Client: The target is the Ig-like C2-type domain of human V-set and immunoglobulin domain-containing protein 10.

Target sequence: PSLLSEPMKTCFTGGNVTLTCQVSGAYPPAKILWLRNLTQPEVIIQPSSRHLITQDGQNSTLTIHNCSQDLDEGYYICRADSPVGVREMEIWLS

Starting nanobody, numbered sequentially: QVQLVESGGGLVQPGRSLRLSCAASGYDLDNVKRAWYRQAPGKQRELVASIRDLAGANYADSVKGRFTISRDNGKNTVYLQMNSLKPEDTAVYYCNVDDTEYWGQGTQVTVSS

Here is the predicted structure of the unmutated complex.
Amino acid sequence: PSLLSEPMKTCFTGGNVTLTCQVSGAYPPAKILWLRNLTQPEVIIQPSSRHLITQDGQNSTLTIHNCSQDLDEGYYICRADSPVGVREMEIWLS
Amino acid sequence: QVQLVESGGGLVQPGRSLRLSCAASGYDLDNVKRAWYRQAPGKQRELVASIRDLAGANYADSVKGRFTISRDNGKNTVYLQMNSLKPEDTAVYYCNVDDTEYWGQGTQVTVSS
């Protein structure tokens, strides 16, 4: 499968930003996970009041509310997990 | 199904160098995390180094400055350059993809006078 996402996004302090990850070429549909590259091992982002995660078929979004440079800047990973393999994209949020 | 094959281990004297290689198949590795772990007899497997394309590399404190992880773009191979080897580095070294359950057979590194 192939992943499609914008390689970087910008969020102004106090605003919201949406990261989008789309999988193509996968049958059956891949499971999409969001990870934060802040620690080792990397942690899977769980839905919360500041993190809304949706998935509609082969599209997933991660919306970050009330952005803060100190908390939210960095690399996020979109991971598509399917029976035929795993593909990932690194997305820079500033 | 991912398959991982480590190579390059051996017996060396303290202070010498070795370069480990890990070839992978069944995965496109251009965008996935690659890692080296090691396990000494009677001890738990520990992370040695990991690398992502954009976010970069991480190292265990015990090897920082002596070991370098790298990958060859367009080839499904990751490397571990191990300099200034110490007896404490003696272990079986394993490569891993994305902290998955898939591990290679490992390659033995023995550092002894």

Consultant: All structures and binding effects here are computed predictions, not measurements.

Client: What does D28I+R52Y do to the binder?

Consultant: It ranks far lower than the start, with no reliable pose. Binder D28 originally forms a salt bridge with target R87, and R52 with target E42 and E88. Losing these charge pairs probably hurts, though the mutations' effects cannot be separated.

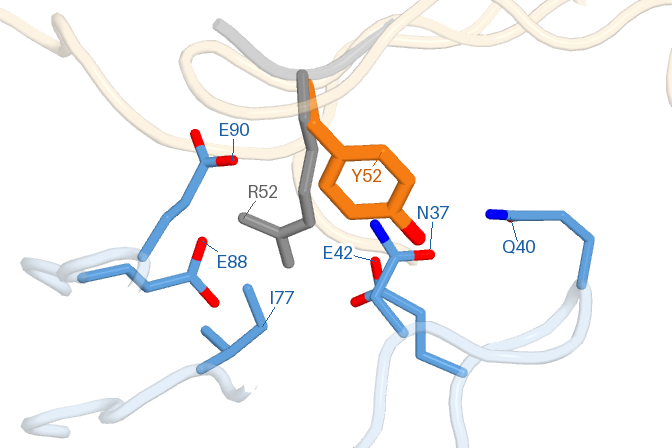
R52Y overlaid on the starting pose near target E42, E88 and E90, with the old side chain gray, the new orange and target residues blue. Here and below, any dashes link polar atoms that lie close in one sampled model; only those that persist from model to model count as bonds in the text.

Client: How about Y27F+L54G?

Consultant: A large predicted loss, with no dependable placement. Binder Y27 rests against target V86, and L54 against target Y75 and E90. Phenylalanine drops only a hydroxyl, whereas glycine removes the whole side chain and may loosen CDR2.

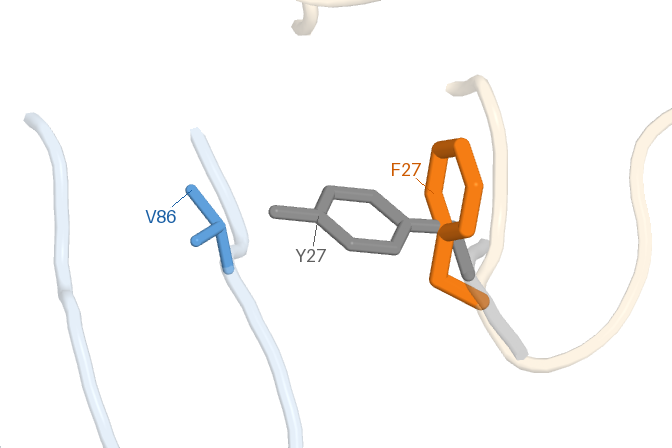
Y27F overlaid on the starting pose beside target V86.

Client: And V32Y+L54F?

Consultant: Computed binding goes down sharply, leaving the pose uncertain. Binder V32 sits against target E88, so a bulky ring might crowd that strand. Phenylalanine could also alter the fit against target Y75.

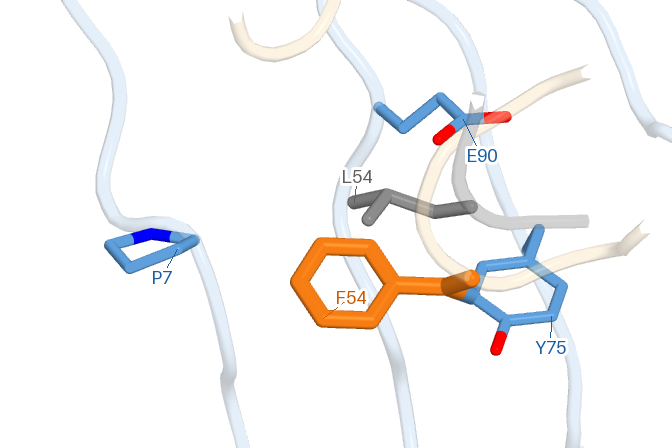
L54F near target P7, Y75 and E90.

Client: What happens with L54I+A55L?

Consultant: This candidate ranks far lower and has no convincing pose. Both original residues touch target Y75 and hydrogen-bond through their backbones to target E90. Different branching and extra bulk may disturb that close approach.

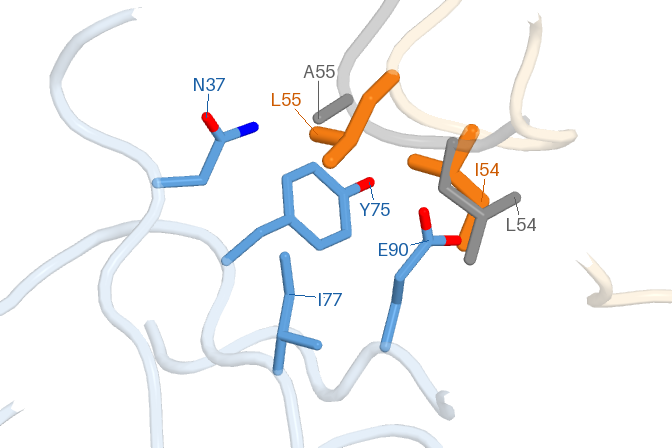
L54I+A55L near target Y75, I77 and E90.

Client: What about Y27G+S50Q?

Consultant: It is predicted to weaken binding greatly, and its placement is unclear. Glycine deletes the ring lying on target V86, while glutamine lengthens a side chain that only grazes target Q40. Either could be responsible.

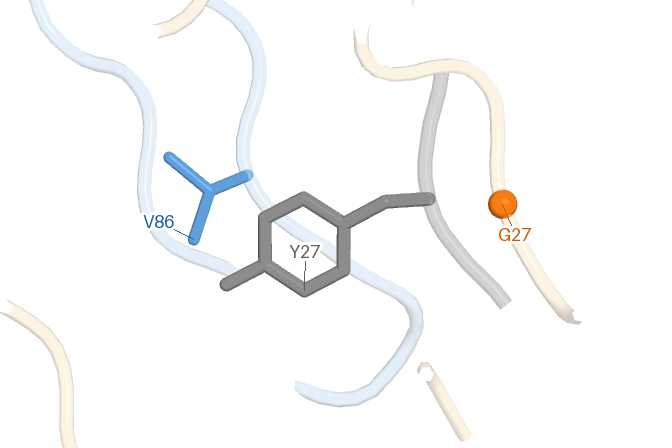
Y27G overlaid on the starting pose beside target V86.

Client: And D28Q+R52H?

Consultant: Another large predicted loss without a trustworthy pose. Both replacements are polar but mostly uncharged, suggesting that polarity alone cannot replace the salt bridges to target R87, E42 and E88.

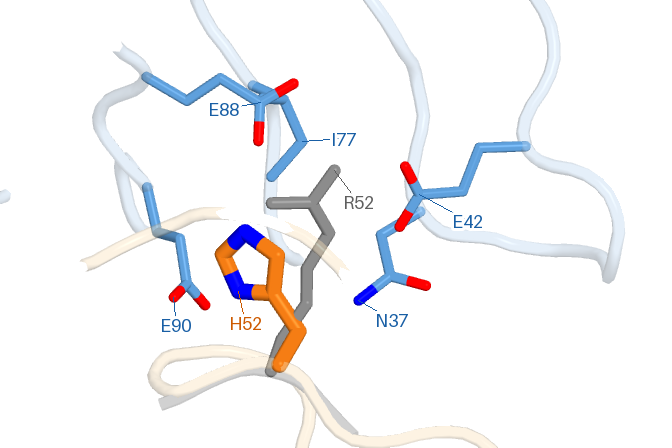
R52H overlaid on the starting pose near target E42, I77 and E88.

Client: How does Y27Q+L54F fare?

Consultant: It ranks about level, so the start remains the current lead. Binder Q27 trades packing on target V86 for a hydrogen bond to its backbone and contact with target R87. Binder D28 loses its salt bridge, while K33 gains a backbone hydrogen bond to target E88. F54 keeps leucine's contacts, which points toward V32Y as the earlier problem.

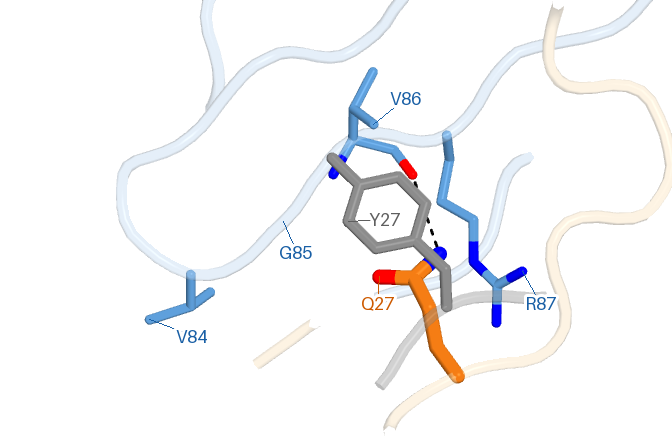
Y27Q near target V86 and R87, with the old binder overlaid on the new pose.

Client: What about V32N+D98A?

Consultant: It ranks higher and becomes the current lead. Binder N32 replaces packing on target E88 with a hydrogen bond to its backbone. A98 gives up a salt bridge with target R79, but settles against target V86 and removes a negative charge near E88. Binder Y27 and D28 also gain hydrogen bonds along that strand. Less repulsion may help, but neither mutation is isolated.

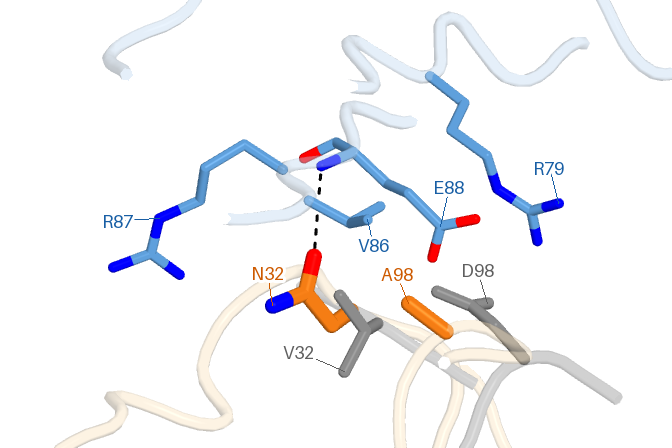
V32N+D98A near target R79, V86, R87 and E88.

Client: From there, what does R52N+L54H do?

Consultant: Computed binding drops steeply, and no clear pose emerges. Asparagine lacks arginine's reach and charge toward target E42 and E88, while histidine is more polar than the leucine against target Y75. Both plausibly contribute.

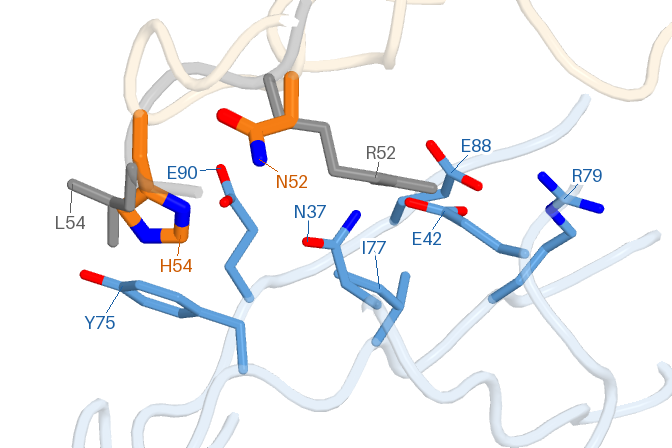
R52N+L54H overlaid on the earlier pose near target E42, Y75, E88 and E90.

Client: And Y27L+N32D?

Consultant: It is expected to reduce affinity greatly, with the pose unresolved. Leucine cannot make tyrosine's hydrogen bond to the backbone of target V86. Aspartate cannot donate asparagine's to target E88, and may repel that glutamate.

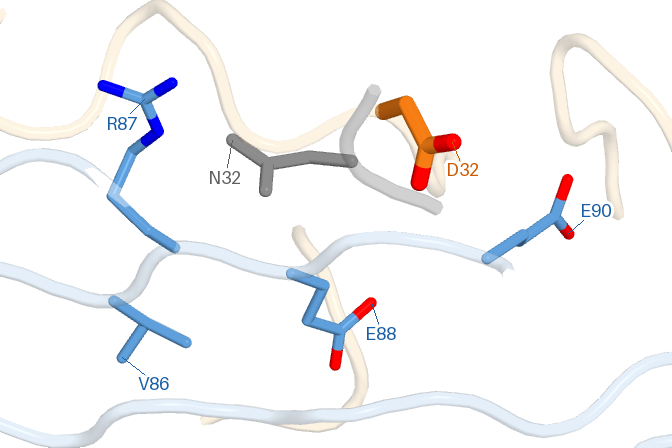
N32D near target V86, R87, E88 and E90.

Client: What comes of S50A+N58S?

Consultant: Predicted binding is essentially unchanged, and the current lead stays. Binder position 50 still just brushes target Q40, and the shorter S58 loses most of its contact there. Binder K33 gains a hydrogen bond to Q40, while D99 loses its salt bridge with target R79. These shifts may offset each other.

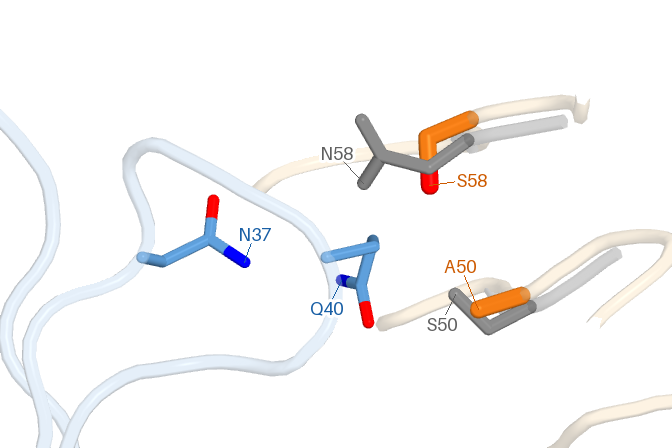
S50A+N58S near target N37 and Q40.

Client: How about N32V+D53N?

Consultant: A large predicted gain makes this the current lead. The restored valine gives up a hydrogen bond but lies against target V86, R87 and E88. Binder N53 keeps the backbone hydrogen bond to target E90 while shedding a negative charge, which plausibly suits this acidic patch. Binder Y27 shifts onto target V84 and G85, and D28 pairs backbones with V84. Valine's return makes D53N a tempting explanation, but valine may also fit better alongside A98.

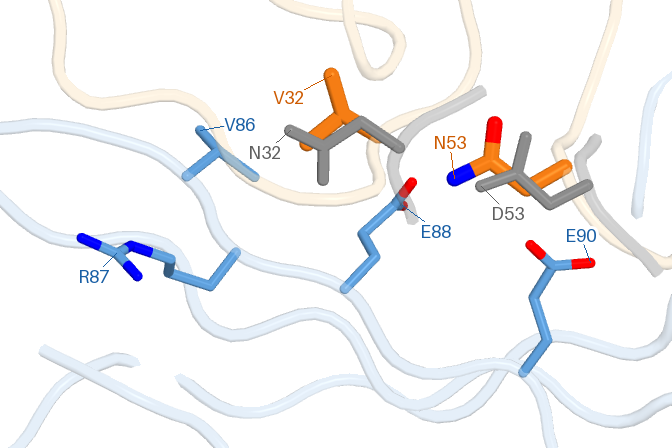
N32V+D53N near target V86, R87, E88 and E90.

Client: What does D99L+T100S do?

Consultant: It ranks lower. Binder D99 forms a salt bridge with target R79, despite lying near target E42, whereas leucine only skims both. S100 loses threonine's faint contact with target V86, and binder D30 loses its salt bridge with target R87. The missing charge pairs are a likely cost.

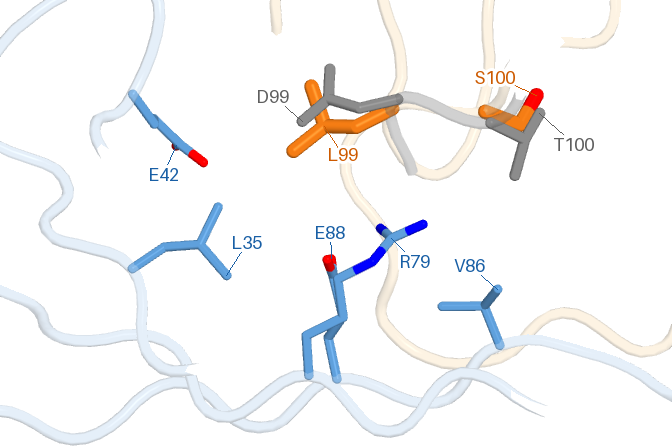
D99L+T100S near target E42, R79 and V86.

Client: And K33R+L54I?

Consultant: Computed binding goes down. Binder R33 keeps the backbone hydrogen bond to target E88 and gains a hydrogen bond to target Q40, but touches target E42 without lysine's salt bridge. I54 retains leucine's contacts, so the lost bridge is the more visible suspect.

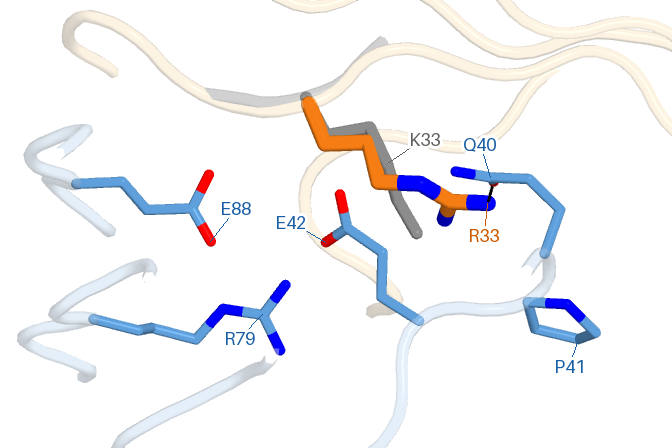
K33R near target Q40, E42, R79 and E88.

Client: What about L29I+V32A?

Consultant: It is predicted to weaken binding. Binder position 29 hardly reaches target V86 either way. A32 still meets target E88 but loses V86 and R87, suggesting that alanine is too small.

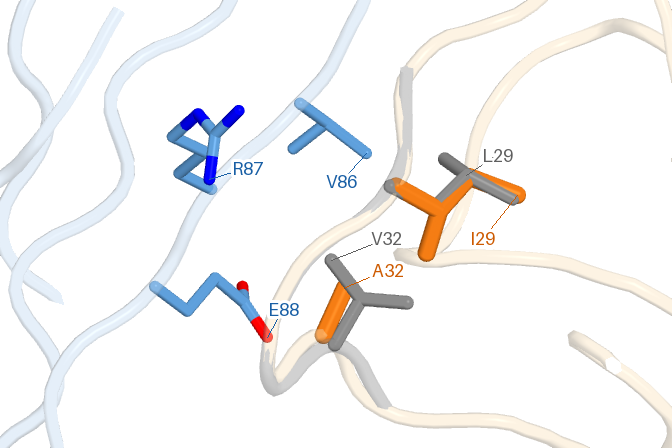
L29I+V32A near target V86, R87 and E88.

Client: How does L29N+N31K compare?

Consultant: It is a predicted loss. Binder N29 picks up target R87 and K31 reaches target M89, but N31's hydrogen bond to the target E88 backbone disappears. Binder Y27 and D28 also let go of target V84, so the new contacts apparently fail to compensate.

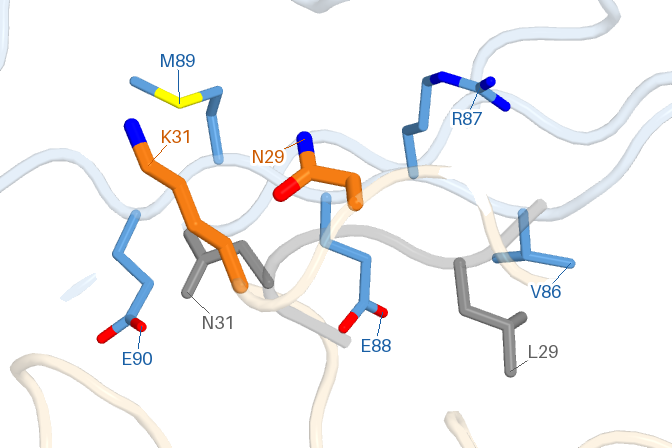
L29N+N31K near target R87, E88 and M89.

Client: And K33G+R52K?

Consultant: This candidate ranks far lower, without a credible pose. Glycine removes a salt bridge to target E42. Lysine keeps position 52 positive, but may not span target E42 and E88 as arginine's broad tip does.

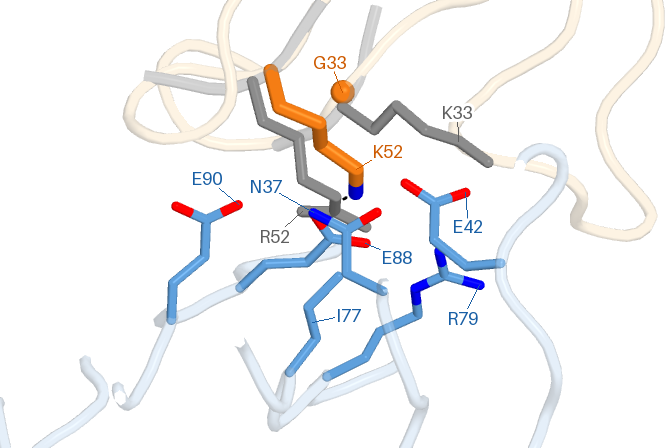
K33G+R52K overlaid on the earlier pose near target E42, R79 and E88.

Client: What happens with D28T+R52F?

Consultant: It is expected to reduce affinity sharply. Binder F52 still lies against target E42, I77 and E90, but forms no salt bridges. T28 has no lasting contact where aspartate held target V84, V86 and R87, and binder D30 loses its links to V86 and R87. Packing alone seems unable to replace these polar contacts.

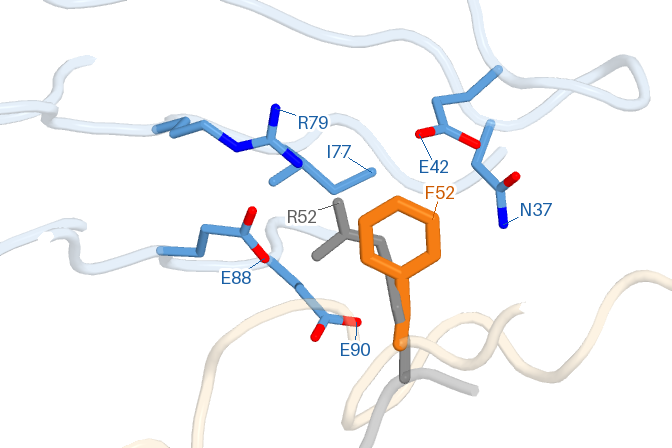
R52F near target N37, E42, I77 and E90.

Client: Which design is best overall?

Consultant: The one carrying D53N+D98A, with position 32 back to valine. It ranks far higher than the start, and its predicted interface is moderately confident.

Final sequence: QVQLVESGGGLVQPGRSLRLSCAASGYDLDNVKRAWYRQAPGKQRELVASIRNLAGANYADSVKGRFTISRDNGKNTVYLQMNSLKPEDTAVYYCNVADTEYWGQGTQVTVSS

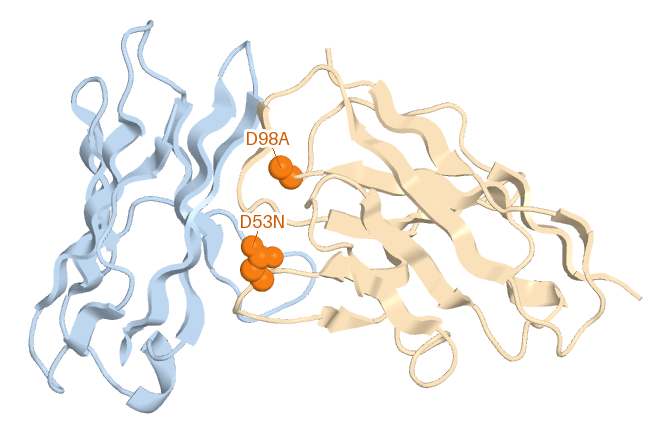
The final complex, with the target pale blue, the binder pale orange and the D53N+D98A side chains as orange spheres.

Client: What does this target want from a binder?

Consultant: The predictions favor a CDR1 lying along target V84 to E88, held by backbone hydrogen bonds. On the binder, that means acidic D28 and D30 facing target R87, a hydrogen-bonding N31, and a medium-sized nonpolar V32.

They also favor binder K33 and R52 facing the target's glutamates, acidic D99 facing target R79, and a hydrophobic residue at binder 54 with a small A55 against target Y75. Neutral residues appear preferable at binder 53 and 98, near target E90 and E88, while binder 50 and 58 seem to tolerate smaller side chains.

They argue against replacing R52, putting bulk or negative charge at 32, and swapping contact residues for glycine. Since every candidate pairs two mutations, these preferences for single positions remain inferences.